Side-chain swaps in a minibinder against a DUF4136 protein

The target, a DUF4136 domain-containing protein from Weeksellaceae: MKKITLLLLYYLYQSCADKNNSFDEFDITYSNFFQVHNSIKLTNSDTVFIRKYYEDFELKNPYYHKDYYAILNKTDRDNINKAIANINLYNYDSVYQNKIIVDGFIYRIYLKKDDTEKSIFVSNKMPPEELNQLKQLILKSVDNLKLLKTDKNFSIKSQDIFPEPEKITY

The starting 85-residue binder: SELEKIAEKIKEALKNGLKVRMRIINGYVIVKFSDGSFEIISTKSEDFKNAKTVSDVLRVIVKELLKVGLKPRYEGGTYVIELIQ

Backbone model:
């Protein structure tokens, strides 16, 4: 009698508890005219981590960074989650590059989901529309958010967005 | 030309004790000075009309820098511009 009711409640409770992020790990790094580059790391919450890189004229390592966090609004987070959920990593190349000079962003996406991981580099070539839309959505969602300084340690796996240096011929 | 003017600006900045770094990114040449100022040149400008690749752009820049006694040195993802001596 009441055992069927308890099973029904248990089943409904499990359905509500199945909300998960569509990814295990995600970060993106892109170029910026004012800094060397910028990185955005998504988390399993509304929090995002942001790393801004600056040239260091005094150090042998060419840049230093400043780290921040920000809080996504719920709608933007939900939309980003849906966009990532629609990405099948097996459908994409690791590199979308055109060596001809064009006006465009340079960026790298790192995504880990379902025990699969991939780094996708985009340079001066239009990638599949889903990737372009995801990049645009993330950058727009973080634009104008209040940035708060943080000392929390976080990794960025998409950091390598510059090609090998060109050999200087004199 | 625009590149010639920037090369002279770099020379004067170095003589005044500033440090100068350059990079080529997103179709632009970006020159940053240690006082926080910068110069930007589109790779589609007249200076680069025959350049098709980043290597072509760099060759044009190196030639112009050498004319005014400057040389680039690669360091950690950018080019440090130095006086020849």
């Amino acid at each position: 009698m009441k055992k069927i009711t308890l099973l029904l409640l248990y089943y409904l409770y499990q359905s509500c508890a199945d909300k998960n992020n569509s990814f295990d790990e995600f970060d993106i790094t892109y170029s910026n005219f004012f800094q060397v580059h910028n990185s955005i790391k998504l988390t399993n919450s509304d929090t995002v981590f942001i790393r801004k890189y600056y040239e260091d004229f005094e150090l042998k390592n060419p840049y230093y960074h400043k780290d921040y966090y920000a809080i996504l609004n719920k709608t933007d987070r939900d939309n980003i989650n849906k966009a990532i959920a629609n990405i099948n990593l097996y459908n994409y190349d690791s590199v979308y590059q055109n060596k001809i000079i064009v006006d465009g962003f340079i960026y790298r996406i790192y995504l880990k989901k379902d025990d699969t991981e991939k780094s996708i580099f985009v340079s001066n070539k239009m990638p599949p529309e889903e990737l372009n839309q995801l990049k645009q959505l993330i950058l727009k969602s973080v634009d104008n958010l209040k940035l708060l300084k943080t000392d929390k340690n976080f990794s960025i796996k998409s950091q390598d967005i510059f090609p090998e240096p060109e050999k200087i011929t004199y | 030309s625009e590149l010639e003017k920037i090369a002279e600006k770099i020379k004067e900045a170095l003589k005044n004790g500033l440090k100068v770094r350059m990079r080529i990114i997103n179709g632009y040449v970006i020159v940053k000075f240690s006082d926080g100022s910068f110069e930007i040149i589109s790779t589609k400008s007249e200076d680069f009309k025959n350049a098709k690749t980043v290597s072509d752009v760099l060759r044009v820049i190196v030639k112009e820098l050498l004319k005014v006694g400057l040389k680039p040195r690669y360091e950690g993802g950018t080019y440090v511009i130095e006086l020849i001596q």

The site is mostly loops. In the starting model, the binder meets the target around Ser31 to Gln35, Glu55 to Glu58, Ile101 to Asp103, and the tail from Phe162 to Tyr170. All structures and outcomes here come from computation, not experiment. Every swap is in the binder, and each mutant is compared with its parent, the best design so far.

1. Should p.Ile25Val with p.Tyr74Gln be avoided? Not necessarily; the pair is predicted to be neutral. On the binder's first strand, Ile25 rests against target Ser31 and Phe162, whereas the shorter valine meets target Phe33. On the fourth strand, Gln74 keeps tyrosine's contact with target Pro165 and adds a hydrogen bond to its backbone. The parent stays.

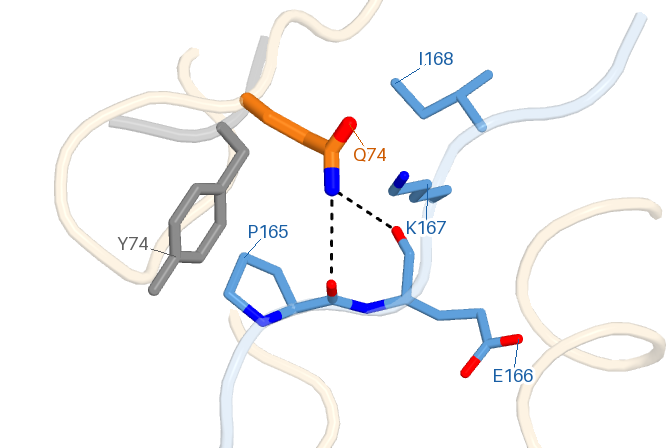
The p.Tyr74Gln swap beside target Pro165 to Ile168, with the old side chain gray, the new one orange and target residues blue. Dashes in these pictures mark polar contacts in a single prediction; the text counts only contacts that most of the models share.

2. Do p.Tyr28Met, p.Leu66Val and p.Gly76Arg give better affinity than the parent has? No, predicted affinity is about equal. Methionine covers target Phe33 as tyrosine does, while the smaller Val66 nearly loses target Tyr170. Arg76 lies against target Pro62, which glycine only grazes, and its backbone bonds to target Tyr63. Gains and losses may cancel, and none of the swaps is kept.

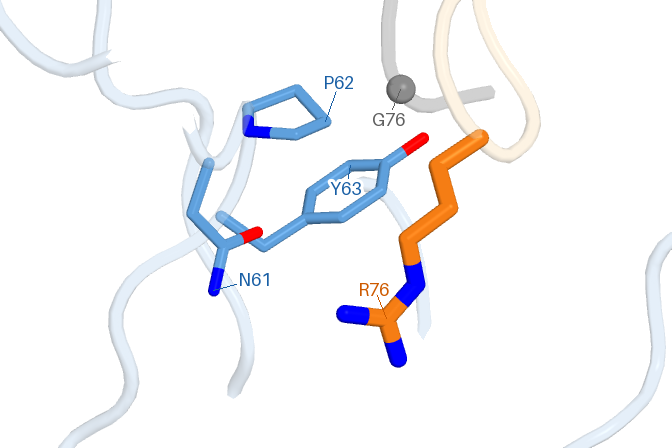
The p.Gly76Arg swap with target Asn61, Pro62 and Tyr63.

3. Does p.Arg21Met with p.Arg23Ser help or hurt? It hurts predicted binding, and the parent stands. Both arginines sit on the first strand, Arg21 against target Phe57 and Arg23 hydrogen bonding to the backbone of target Asn32 and Gln35. The mutant cannot be placed reliably on the target. Serine is probably too short to replace those bonds, but either swap could be responsible.

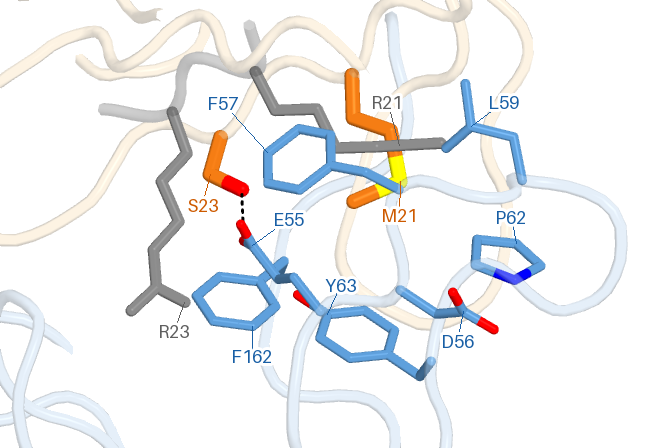
The p.Arg21Met and p.Arg23Ser swaps near target Glu55, Phe57 and Leu59.

4. Does p.Arg21Leu improve binding, or is it a liability? Neither; it is modelled as neutral and is not adopted here. Leucine keeps the contact with target Phe57 and adds target Glu55, although binder Pro72 and Tyr79 slip off target Ile168. Position 21 apparently needs no positive charge, which shifts suspicion for the previous result toward the loss of Arg23.

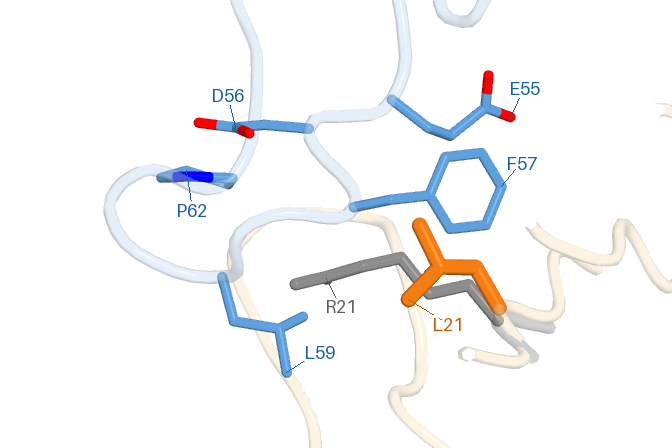
The p.Arg21Leu swap with target Glu55, Asp56, Phe57 and Leu59.

5. Judge the mutant carrying p.Arg23Leu and p.Ser55Ile: does binding drop? Yes, it is predicted to drop, so both swaps are discarded. Hydrocarbon side chains cannot make Arg23's bonds to the target backbone, or the bond from Ser55, on the second helix, to target Glu166. Again no dependable binding arrangement emerges, and the two losses cannot be separated.

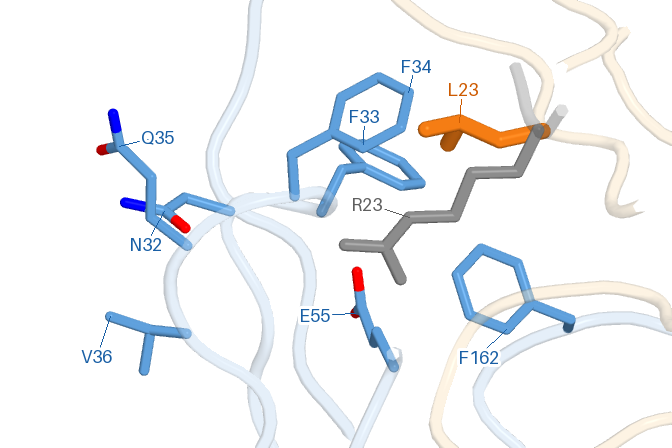
The p.Arg23Leu swap beside target Asn32 to Val36 and Glu55.

6. Is p.Glu75His enhancing, neutral or detrimental? It enhances predicted affinity, and this mutant becomes the parent. On the fourth strand, glutamate only brushes target Leu59, Lys60 and Pro62. Histidine settles against target Asn61 and Pro62 and hydrogen bonds to the Asn61 backbone, while binder Arg21 picks up target Leu59. A flat ring that can donate a hydrogen bond seems to suit this loop.

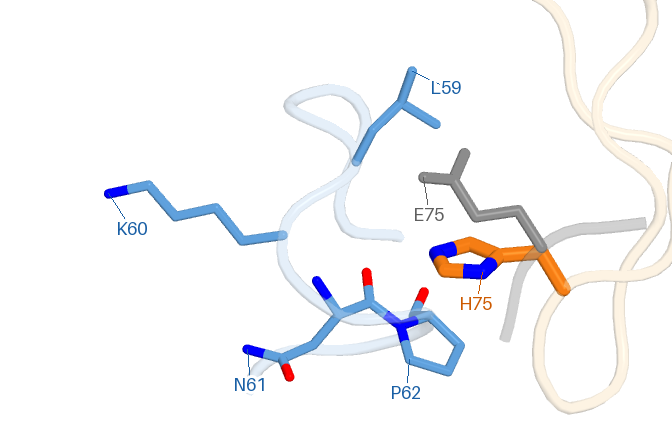
The p.Glu75His swap with target Leu59 to Pro62.

7. Should the combination of p.Arg21Leu, p.Lys52Phe and p.Val54Leu be avoided? No, it boosts predicted binding, and all three swaps carry forward. Leu21 gives up arginine's bonds to the backbone of target Asp56 and Phe57 but lies against target Glu55 and Phe57. Loop position 52 keeps its backbone bond to target Ile101, and position 54 still only skims target Lys99 and Ile101. Binder His75 gains target Leu59. These contacts do not clearly explain the improvement.

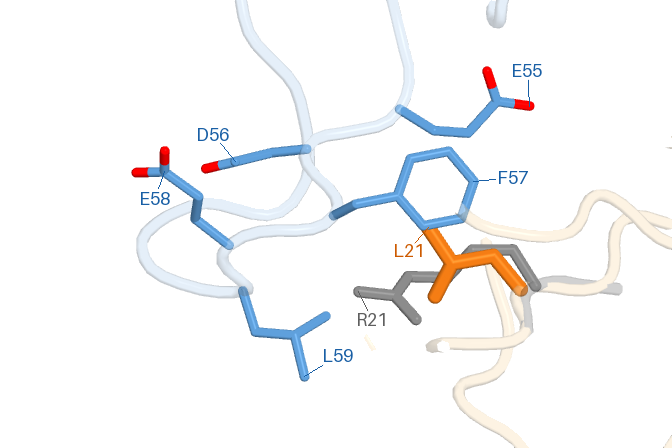
The p.Arg21Leu swap beside target Glu55 to Leu59.

8. Does p.Tyr74Gln with p.Val80Ala give better affinity than the parent has? Yes, computed affinity is better, making this the new parent. Glutamine stays on target Pro165 and replaces tyrosine's packing against target Glu164 with a hydrogen bond. On the fifth strand, Ala80 still reaches target Leu59. Binder Leu54 and Leu58 now meet target Glu166, and binder Lys32 meets target Phe57. Smaller side chains may let the binder settle differently, but neither swap earns sole credit; Gln74 was also part of the neutral first mutant.

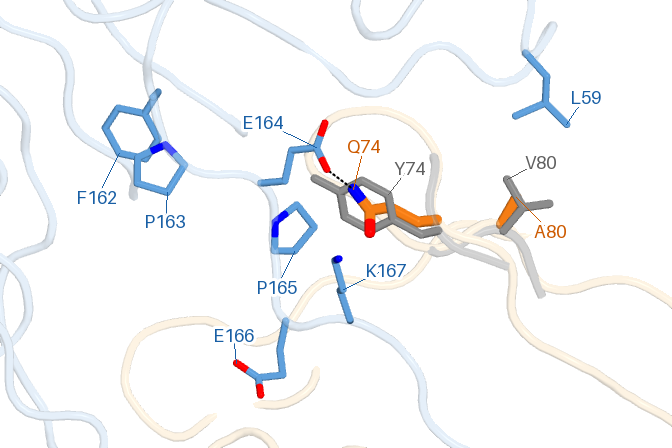
The p.Tyr74Gln and p.Val80Ala swaps with target Leu59 and Phe162 to Lys167.

9. Do p.Ser34Val, p.Pro72Arg and p.Thr78Leu help or hurt? They hurt predicted binding badly and are dropped. Val34 keeps serine's contact with target Phe57, and Leu78 trades threonine's contact with target Val36 for target Glu55 and Tyr63. Pro72 rests on target Ile168 and bonds through its backbone to target Tyr170, whereas arginine retains only a faint touch on Ile168. Binder Leu54 and Leu58 also leave target Glu166, so a loosened hold on the tail is a plausible cause.

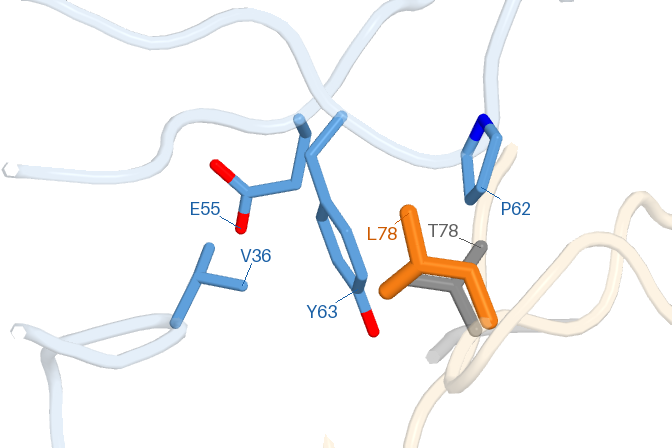
The p.Thr78Leu swap with target Val36, Glu55, Pro62 and Tyr63.

10. Does p.Phe52Tyr with p.Leu58Ala improve binding, or is it a liability? It is a predicted liability, and the parent stays. Tyr52 lacks the backbone bond that Phe52 makes to target Ile101. On the second helix, Leu58 spans target Glu166 and Ile168, but alanine reaches only Glu166. Either the missing bond or the reduced hydrophobic cover could account for the decline.

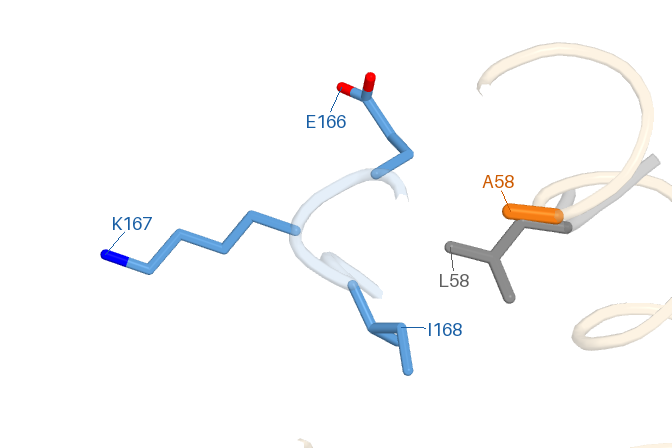
The p.Leu58Ala swap with target Glu166, Lys167 and Ile168.

11. With p.Ile25Thr, p.Phe33Leu and p.Gln74Met, does binding drop? No, it holds steady in the prediction, and the parent is retained. Thr25 largely gives up isoleucine's packing on target Ser31 and Phe33. Binder position 33 hardly reaches target Phe57 with either side chain. Met74 loses the bond to target Glu164 but stretches along target Pro165, Lys167 and Ile168, suggesting that this position can work without a polar group.

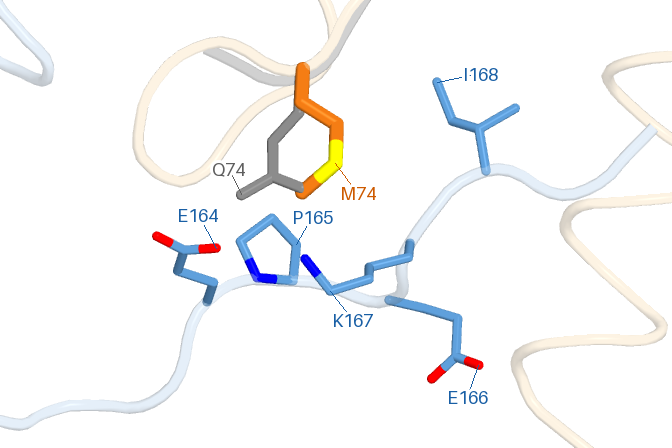
The p.Gln74Met swap beside target Glu164 to Ile168.

12. Is p.Lys19Val with p.Ile30Glu enhancing, neutral or detrimental? It is strongly detrimental to computed affinity and goes no further. Loop residue Val19 keeps lysine's contact with target Phe57 and adds target Leu59. On the second strand, Glu30 still lies against target Phe33, but puts a charge where isoleucine offers a nonpolar surface. That mismatch is a likely, though unproven, cause. Binder Arg23 also loses its salt bridge to target Glu55.

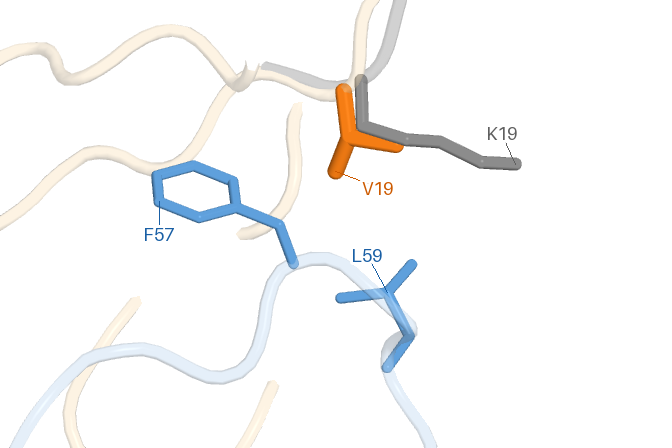
The p.Lys19Val swap with target Phe57 and Leu59.

13. Should p.Ile30Val with p.Phe33Leu be avoided? Not necessarily; the predicted effect is neutral, leaving the parent in place. Valine preserves the packing against target Phe33, and binder Leu33, like the phenylalanine it replaces, is marginal to the interface. Set beside the glutamate mutant, this suggests that position 30 tolerates a smaller side chain if it stays hydrophobic.

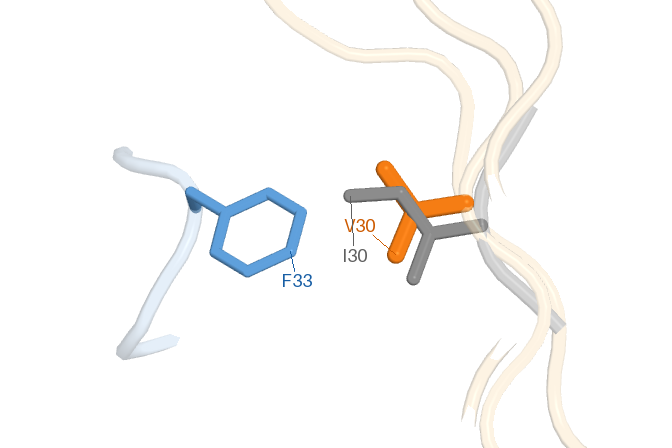
The p.Ile30Val swap with target Phe33.

14. Does p.Arg23Leu with p.Ser55Asp give better affinity than the parent has? No, predicted affinity is much poorer, and the pair is rejected. In this parent, Arg23 bonds to the backbone of target Asn32 and Phe33, lies on target Val36 and pairs with target Glu55. Leucine can supply none of the polar interactions, and Asp55 might repel target Glu166, serine's bonding partner. The mutant has no trustworthy modelled placement, so these explanations remain inferences.

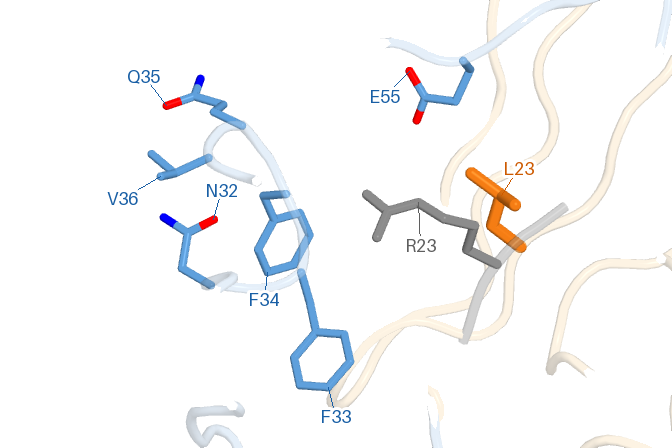
The p.Arg23Leu swap with target Asn32 to Val36 and Glu55.

15. Does p.His75Ile help or hurt? It hurts predicted binding severely, so histidine stays. Isoleucine keeps the contact with target Leu59 but loses target Pro62 and the bond to the backbone of target Asn61. Farther away, binder Ser55 loses its bond to target Glu166. Neither glutamate nor isoleucine matches histidine here, which points to its combination of ring packing and hydrogen bonding.

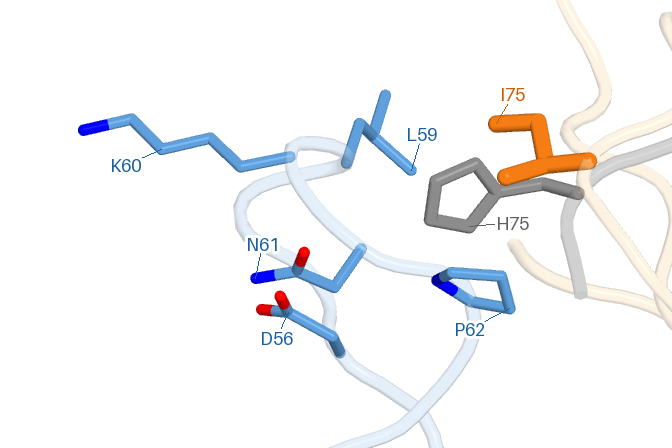
The p.His75Ile swap with target Asp56 and Leu59 to Pro62.

16. Does p.Gly77Tyr with p.Thr78Ala improve binding, or is it a liability? It improves predicted binding, and both swaps are kept. Gly77, in a loop, offers only a backbone bond to target Tyr63. Tyrosine instead nestles among target Val36, His37, Tyr63, Glu164 and Pro165. Ala78 gives up threonine's contact with target Val36, and binder Gln74 loses its bond to target Glu164. The ring's broad packing probably outweighs these losses, though alanine may help by making room.

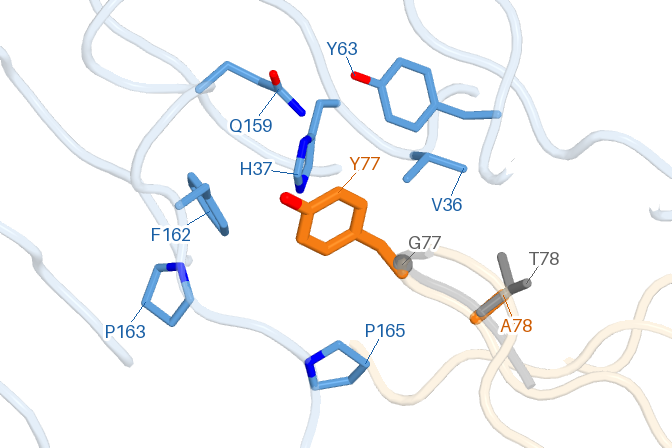
The p.Gly77Tyr and p.Thr78Ala swaps with target Val36, His37, Tyr63 and Pro165.

This last mutant is the best design overall, with a confidently modelled interface and far better predicted binding than the starting binder. It carries p.Arg21Leu, p.Lys52Phe, p.Val54Leu, p.Tyr74Gln, p.Glu75His, p.Gly77Tyr, p.Thr78Ala and p.Val80Ala.

Its sequence: SELEKIAEKIKEALKNGLKVLMRIINGYVIVKFSDGSFEIISTKSEDFKNAFTLSDVLRVIVKELLKVGLKPRQHGYAYAIELIQ

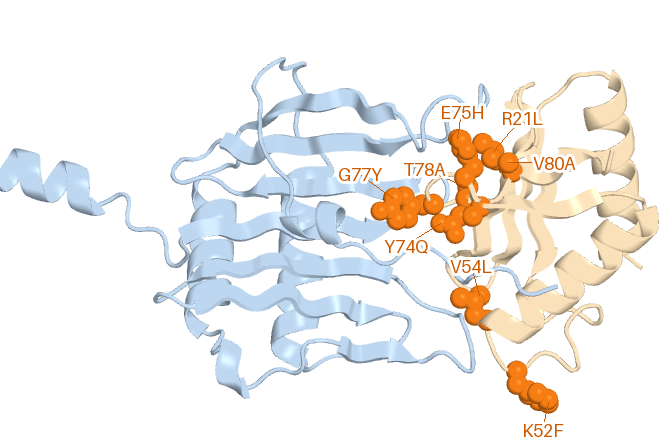
The final complex, with the target pale blue, the binder pale orange and side chains that differ from the start as orange spheres.

What does this target want from a binder? The predictions favor hydrogen-bond donors that reach its loop backbones, surrounded by nonpolar packing. The clearest case is binder His75 at target Asn61, supported by single swaps. Binder Arg23, which links the backbone of target Asn32 with target Glu55, also looks important: every mutant lacking it fares worse, though each carries a second swap.

For packing, the models favor binder Ile30 or Val30 against target Phe33, and an aromatic ring at binder position 77, with a small neighbor at 78, between target Val36, Tyr63 and Pro165. Along the target's tail, they favor keeping binder Leu58 and Pro72 on Ile168 and binder Ser55 bonded to Glu166. Binder positions 21, 25, 33 and 74 appear more forgiving.

The predictions argue against isoleucine at binder position 75 and, less directly because these swaps come in groups, against removing Arg23, placing acids at 30 or 55, shrinking Leu58 or replacing Pro72 with arginine.